Mutations in a minibinder against a DUF3256 domain-containing protein

The surface covered by this binder combines strands and loops, with exposed hydrophobic side chains alongside charged and polar ones. It belongs to the target, a DUF3256 domain-containing protein from Porphyromonas. All structures and binding outcomes here were computed predictions, and none was measured in an experiment.

Target sequence: MRRLSLSLLTLLIALSATAQRVDIRQLFLSMPQTVMPTLSEERKKDLLAQYDAHKEGRIYTLKEIPNSLTSTASNIRTLTQDYLELQLDEMSSMQLKVLPKGWRGYMISIVLTSEVVPWQSVLIFYDKQWRRLDTLSYFRFPPLAQLVTDPELLNRNDTKRVLSEVGTLAYSYQWSPTELLLSTKVTTFDLPLYQKLYPEAGQWIKPDGVTYQWKRGQLRSQK

Starting binder sequence: MTAKEAIKEILEELREKLDNTDSPQDRTIFIIFAYDALSPLDATKKLREDFKKELQEIFDKYLGR

Structure prediction before any mutation:
Amino acid sequence: MRRLSLSLLTLLIALSATAQRVDIRQLFLSMPQTVMPTLSEERKKDLLAQYDAHKEGRIYTLKEIPNSLTSTASNIRTLTQDYLELQLDEMSSMQLKVLPKGWRGYMISIVLTSEVVPWQSVLIFYDKQWRRLDTLSYFRFPPLAQLVTDPELLNRNDTKRVLSEVGTLAYSYQWSPTELLLSTKVTTFDLPLYQKLYPEAGQWIKPDGVTYQWKRGQLRSQK
Amino acid sequence: MTAKEAIKEILEELREKLDNTDSPQDRTIFIIFAYDALSPLDATKKLREDFKKELQEIFDKYLGR
């Protein structure tokens, strides 16, 4: 009786631990190519092997990159328990963040970023079966007043003129590798042409942007 | 098909996709996918740099300018 109860308890503890954790490596490997068409299962395995080799101080050559002009920049930048960041090539990156949802569930966030100046990102949400979800159910874009250093700047005629001439603003998104925090920044005035044309506009923008916390199944701005 | 011809087709397809959407998010996705499609091509350094310059011009035109 006592020995059977201990064995059952050990099994229940193991099952509970498994049910409460997501294996981010297996989640990454299960990501369908509809999310990122060139990330085959073979390429994803190769990138994980490269990451592990590099952590051990070994050189690893990716098998699926052509030898003559490889994107040697293709690599996993960061891997934590709930976060994976991948440099796809010289111009783009992908973030994968696991987000708790409900009692024992989770959702997935993908951020795709074009790392050409100015940086631009897309924030996407998926369920645990990798079905795309409506982003507006989980994230409301911050008002411009929250993204500027002083909201009164938006009342000035010179600010209004610059924003009218620039048009649609560029933004980047960054998940914290260790916390359930998303940073949103305006990147428009990183463009060298705009630095010449509007030399003071970069100072209007909060340098650290706006931070959101994932809480109760939604992103909410911090203060 | 040469690397140069493949790049030209990638860019032509990208421009068509960009013209057929009003979504800035879709435009960013299409550009990222177009550049990633270059990764398996056996392209010279010059061709890759020319492609990057053309992508920057597209980015400037379609994605927030």

The 65-residue starting binder met the target mainly through its second and third helices. Each trial mutated the best design so far and was compared with it. Mutated residues are always the binder's.

Trial 1. The mutation p.Pro40Gln replaced a proline at the end of helix 2 that only grazed target Pro66. The result was a large predicted gain, and Gln40 was carried forward. The glutamine lightly touched target Arg43, Glu64 and Ile65. Elsewhere, binder Ala43 formed a backbone hydrogen bond with target Asn67, binder Ile7 reached target Leu69 and binder Ile32 reached target Met36, while binder Lys52 lost its salt bridge to target Glu90. Proline restricts the backbone and lacks an amide hydrogen, so a neutral, more flexible residue may have let this region settle against the target.

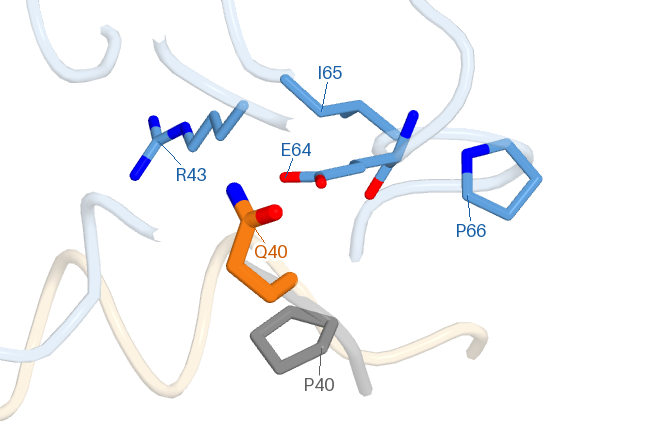
The p.Pro40Gln site, with the old side chain in gray, the new one in orange, and target Arg43, Glu64, Ile65 and Pro66 in blue. Dashes in these pictures mark polar contacts in a single prediction; some don't hold up in repeat predictions, and the text doesn't count them.

Trial 2. Binder Phe33 rested against target Met36 and Pro37, and p.Phe33Met exchanged its ring for a flexible chain. This gave a predicted loss and was not kept. Methionine touched the same residues, but binder Ile32 lost contact with target Met36. A broad, rigid ring probably covered this hydrophobic patch better.

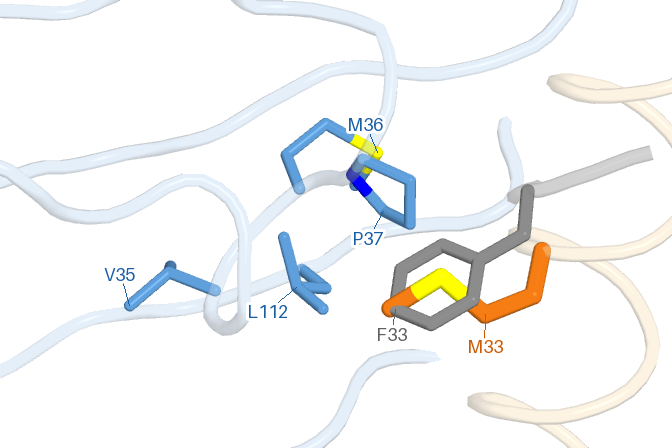
The p.Phe33Met site beside target Val35, Met36, Pro37 and Leu112.

Trial 3. With p.Thr28Ile, a helix 2 residue lying against target Gln120 and Val122 became larger and lost its hydroxyl. Predicted binding was about unchanged, so Thr28 stayed. Isoleucine kept the same partners, and the salt bridge from binder Lys52 to target Glu90 returned. Both side chains branch at the beta carbon, which suggests that shape mattered more here than the hydroxyl.

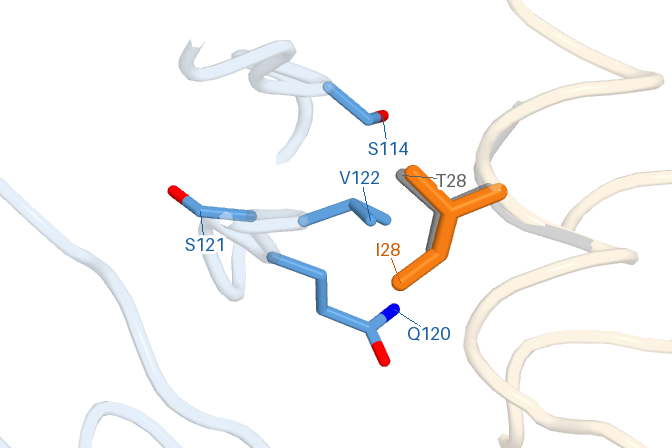
The p.Thr28Ile site with target Ser114, Gln120, Ser121 and Val122.

Trial 4. The mutations p.Asp36Tyr and p.Gln40Leu were made together. Binder Asp36 had touched target Met36, hydrogen-bonded to target Thr38 and formed a salt bridge with target Arg43, while binder Gln40 had brushed target Arg43, Glu64 and Ile65. A large predicted loss followed, and both were dropped. The variant could not be placed reliably on the target. Removing polar groups from a polar part of the interface was a plausible cause, but this trial could not divide the effect between the mutations.

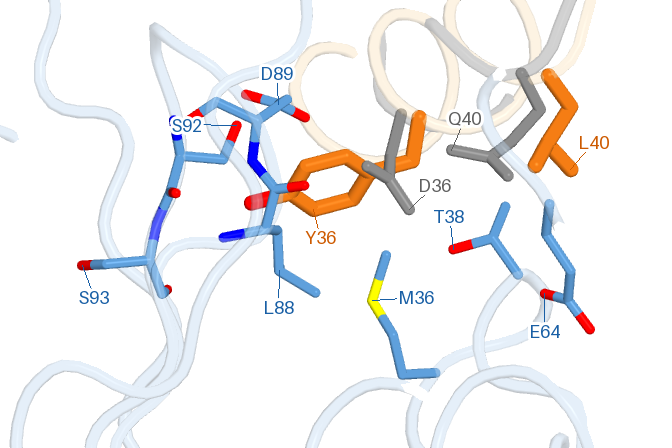
The mutations p.Asp36Tyr and p.Gln40Leu, overlaid on the earlier pose near target Met36, Thr38, Glu64 and Asp89.

Trial 5. In p.Phe33Gln, a polar amide replaced the ring that covered target Met36 and Pro37. The outcome was a predicted loss, and Phe33 remained. Glutamine still reached that patch, but the hydrogen bonds from binder Tyr35 to target Glu90 and from binder Leu41 to target Leu69 disappeared. Since nonpolar methionine had also fallen short, the preference seemed to be for the ring's size and shape, beyond simple hydrophobicity.

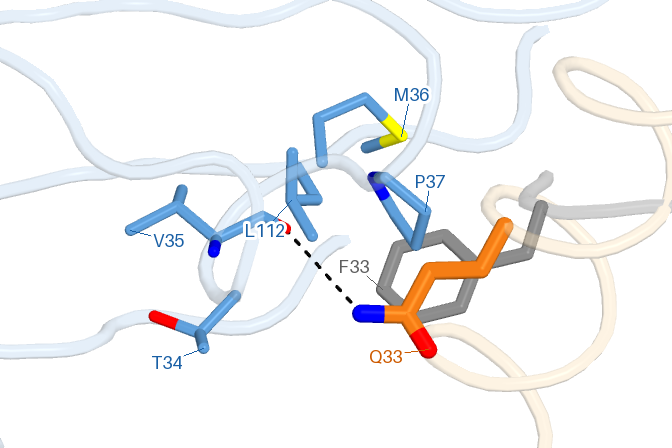
The p.Phe33Gln site among target Val35, Met36, Pro37 and Leu112.

Trial 6. This trial paired p.Thr28Ser, at the contact with target Gln120 and Val122, with p.Gln40His, at the light contact with target Arg43, Glu64 and Ile65. The pair produced a large predicted loss and was set aside. No dependable binding pose emerged. Serine lacks threonine's methyl group and histidine is stiffer than glutamine, so either could have disturbed the fit.

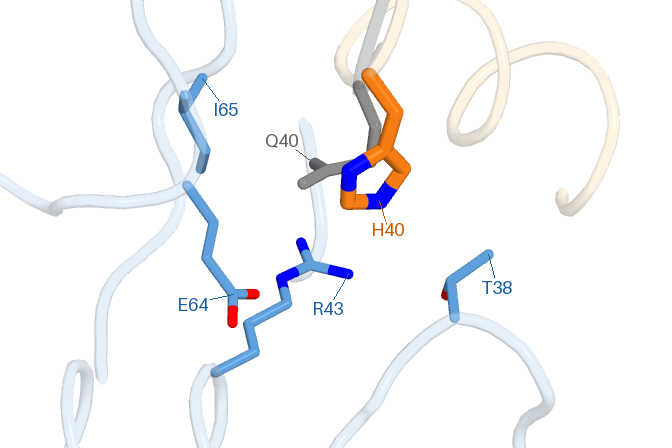
The p.Gln40His site, overlaid on the earlier pose with target Thr38, Arg43, Glu64 and Ile65.

Trial 7. The mutation p.Gln40Glu added a negative charge, with little change in shape, where glutamine had skimmed target Arg43, Glu64 and Ile65. The predicted loss was large, and Gln40 was retained. Glutamate lay against target Thr38 in a shifted pose, and binder Tyr35 left target Thr70 and Asp89 for target Val116. Target Glu64 and binder Asp36 may have made another acid unwelcome, despite the nearby arginine. Removing proline was evidently only part of what this position needed.

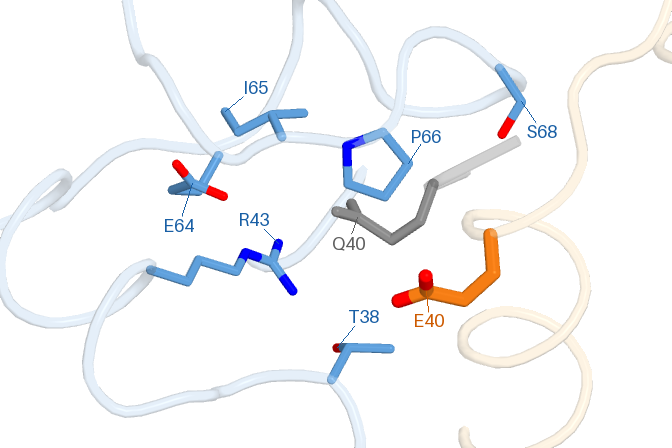
The p.Gln40Glu site with target Thr38, Arg43, Glu64 and Ile65.

Trial 8. Binder Asp60, in helix 3, had no persistent contact with the target, and p.Asp60Lys reversed its charge. The prediction was essentially level, and the mutation was not adopted. Lysine found no lasting partner either, although some contacts changed elsewhere. Charge probably mattered little this far from the target.

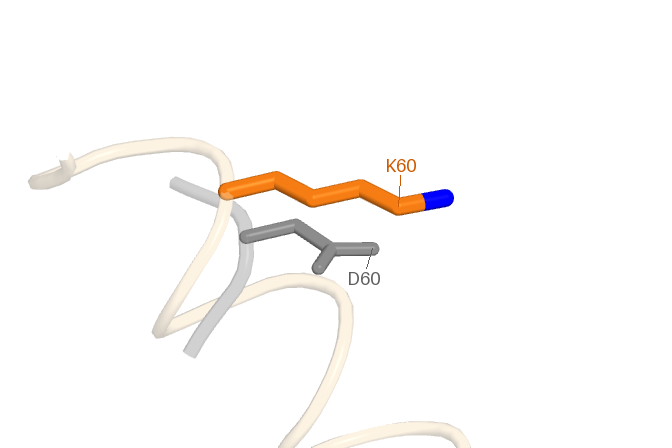
The p.Asp60Lys site, with no target residue near enough to be drawn.

Trial 9. Here p.Gln25Val altered a residue lying on target Val122, and p.Leu38Asn altered one lying on target Leu69. Together they brought a large predicted loss, so neither was kept. The binder's placement became uncertain. Asparagine may have spoiled a hydrophobic contact, and both new residues favor helices less than those they replaced, but their separate effects were unknown.

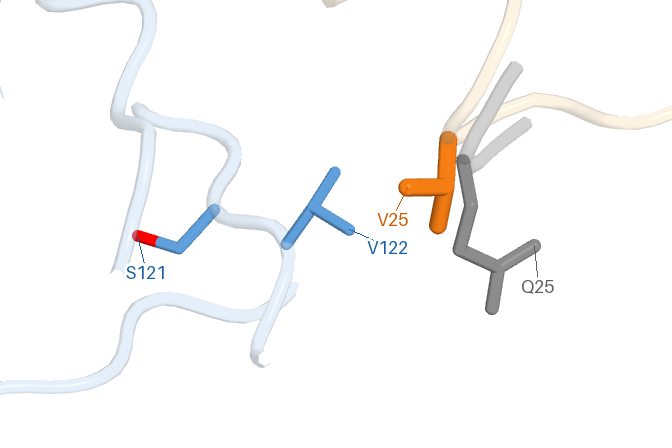
The p.Gln25Val site, superimposed on the earlier pose beside target Ser121 and Val122.

Trial 10. On its own, p.Asp36Tyr removed the aspartate that touched target Met36, hydrogen-bonded to target Thr38 and paired with target Arg43. It caused a large predicted loss, and Asp36 stayed. There was no reliable pose to inspect. Tyrosine cannot form the salt bridge and needs much more room, so a small acid apparently suited this site even with target Asp89 close by. This mutation was enough to account for trial 4, leaving the effect of leucine at binder position 40 unresolved.

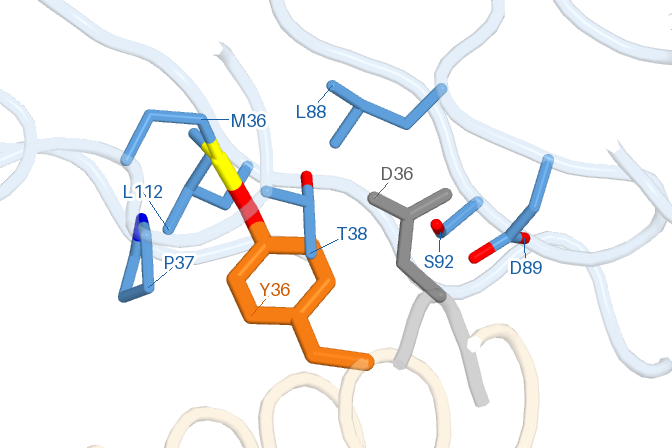
The p.Asp36Tyr site among target Met36, Thr38, Leu88 and Asp89.

Trial 11. The mutations p.Ser39Glu and p.Leu41Met flanked binder Gln40. Binder Ser39 had touched target Thr70 and made a backbone hydrogen bond to target Ser68, while binder Leu41, in the following loop, had bonded backbone to backbone with target Leu69. The variant showed a large predicted loss and was discarded. Its position on the target was unclear. Glutamate might have been crowded or repelled near target Asp89 and Glu90, though a contribution from methionine could not be excluded.

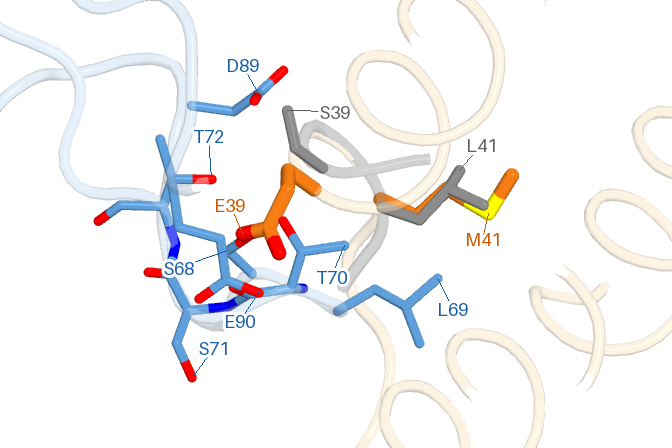
The mutations p.Ser39Glu and p.Leu41Met, overlaid on the earlier pose near target Ser68, Leu69, Thr70, Asp89 and Glu90.

Trial 12. With p.Leu41Lys, a charged side chain entered the loop position whose backbone bonded to target Leu69. A predicted loss left Leu41 in place. Lysine preserved the hydrogen bond, so the contacts did not explain the result.

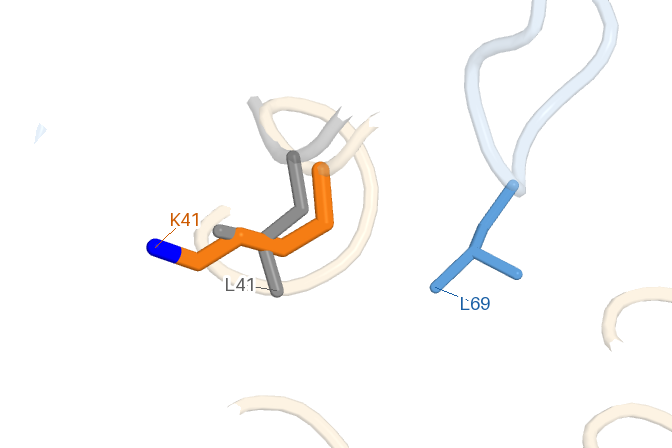
The p.Leu41Lys site next to target Leu69.

Trial 13. This trial combined p.Leu41Pro, at that same backbone bond to target Leu69, with p.Phe59Leu, where a helix 3 ring leaned on target Met91 and Val116. The combination was dropped after a large predicted loss. No trustworthy pose was obtained. Proline cannot donate a backbone hydrogen bond and may have distorted the loop, but the smaller residue at binder position 59 was not tested separately.

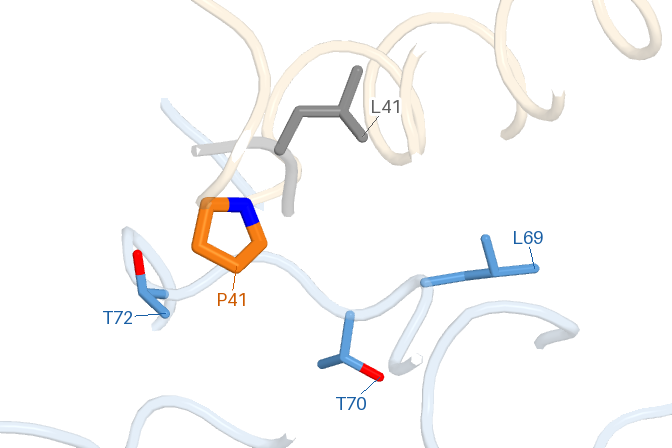
The p.Leu41Pro site with target Leu69, Thr70 and Thr72.

Trial 14. The mutation p.Phe33Met, at the contact with target Met36 and Pro37, was joined by p.Ser39Ala, at the contact with target Ser68 and Thr70. They gave a predicted loss and were not carried forward. In a shifted pose, methionine kept the ring's partners, while alanine touched target Asp89 and made backbone hydrogen bonds to target Asn67 and Thr70. Methionine alone had already caused a predicted loss, so alanine did not rescue it, and its own effect remained uncertain.

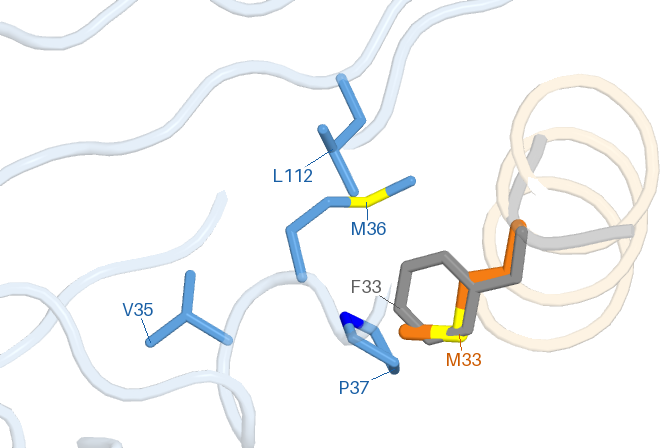
The p.Phe33Met site with target Val35, Met36, Pro37 and Leu112.

Trial 15. Aromatic side chains were introduced by p.Gln25Phe and p.Ile32Trp. Binder Gln25 had contacted target Val122, and binder Ile32 had nestled among target Met36, Ser92, Leu112, Thr113 and Ser114. The pair incurred a large predicted loss and was rejected. The binder had no well-defined placement. Tryptophan was plausibly too bulky for so enclosed a site, although phenylalanine could also have contributed.

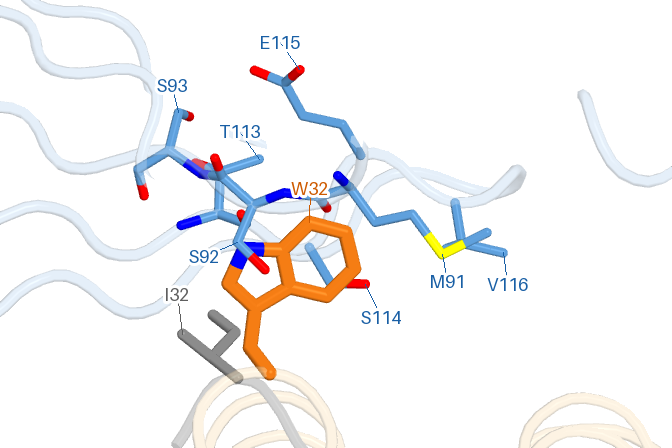
The p.Ile32Trp site, superimposed on the earlier pose with target Met91, Ser92, Thr113 and Ser114.

Trial 16. Binder Tyr35 lay against target Thr70, Asp89, Glu90 and Met91 and hydrogen-bonded to that glutamate; p.Tyr35Phe removed only its hydroxyl. The change led to a predicted loss, so tyrosine was kept. Phenylalanine retained just the contact with target Met91. The hydroxyl probably anchored the ring against the acidic residues.

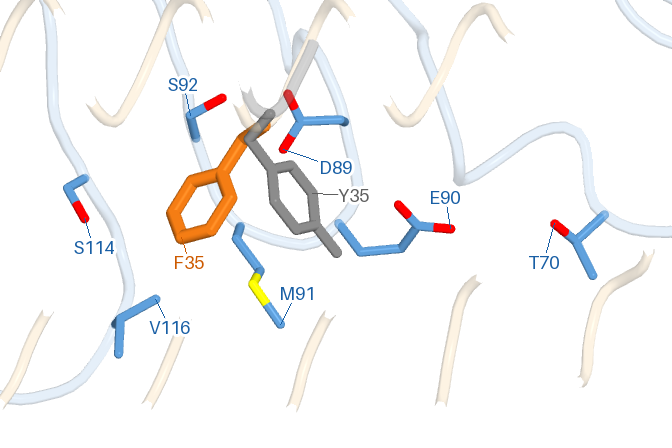
The p.Tyr35Phe site beside target Thr70, Asp89, Glu90 and Met91.

Trial 17. The mutation p.Pro24Arg changed a residue early in helix 2 that touched target Thr168, and p.Phe59Ile changed the ring on target Met91 and Val116. This yielded a predicted gain, and the variant became the best design so far. The pose shifted, with binder Arg24 against target Trp119 and binder Ile59 against target Val116. Binder Gln25 gained a hydrogen bond to the backbone of target Leu123, binder Asp26 a salt bridge to target Arg132, and binder Thr28 a contact with target Val117. These may have outweighed lost contacts, including binder Ile7 with target Leu69 and binder Ile32 with target Met36. Neither mutation could be credited alone.

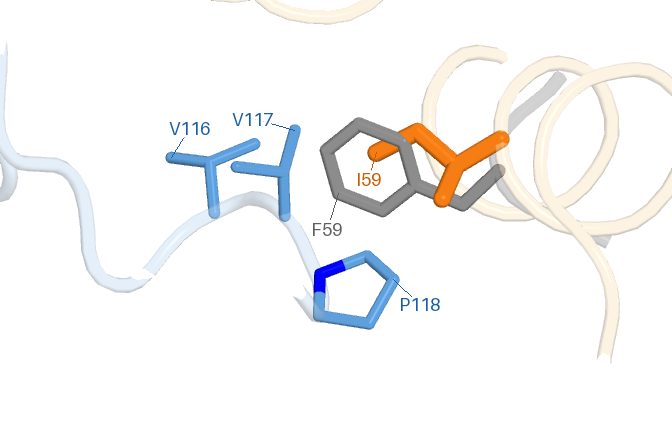
The p.Phe59Ile site near target Val116, Val117 and Pro118, with the old binder overlaid on the new pose.

Trial 18. In that design binder Ile32 rested on target Ser114, and p.Ile32Leu moved the side chain's branch point without changing its size. A large predicted loss resulted, and Ile32 was retained. The variant could not be positioned with confidence. Because both residues are hydrophobic, the likeliest reading was a strict requirement for shape, which would also fit the tryptophan variant.

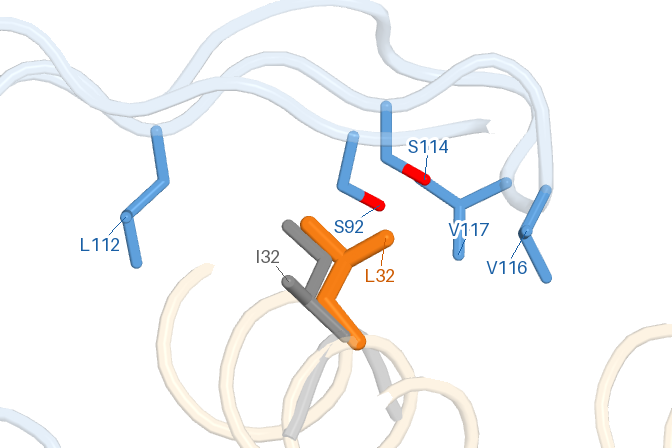
The p.Ile32Leu site, overlaid on the earlier pose with target Ser92, Leu112, Ser114 and Val116.

The best design overall came from trial 17 and carried p.Pro24Arg, p.Gln40 in place of Pro40, and p.Phe59Ile. It showed a large predicted gain over the start, with a confidently modelled interface.

Final binder sequence: MTAKEAIKEILEELREKLDNTDSRQDRTIFIIFAYDALSQLDATKKLREDFKKELQEIIDKYLGR

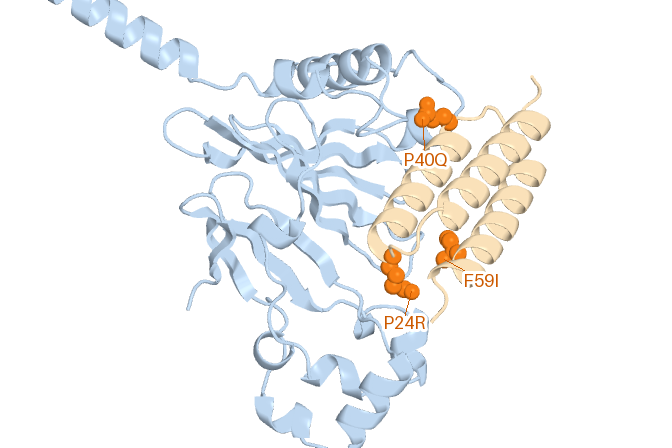
The whole final complex, with the target in pale blue, the binder in pale orange and the side chains that differ from the start as orange spheres.

The predictions favored a binder whose second helix carried most of the interface. Its hydrophobic center called for isoleucine at binder position 32, against target Ser114, and phenylalanine at 33, over target Met36, Pro37 and Leu112. Its polar contacts called for tyrosine at binder position 35, bonded to target Glu90, aspartate at 36, engaging target Thr38 and Arg43, and neutral glutamine at 40, beside target Ile65. Binder position 28 accepted either beta-branched residue tried, and leucine was preferred at 41. Binder Arg24 and Ile59 were favored as a pair, along the target loop from Val116 to Trp119.

The predictions argued against proline or glutamate at binder position 40, tyrosine at 36, leucine at 32, flexible replacements for the ring at 33, removal of the hydroxyl at 35 and lysine at 41. Mutations at binder positions 25, 38 and 39 accompanied predicted losses only in pairs, so the case for leaving those residues alone was weaker.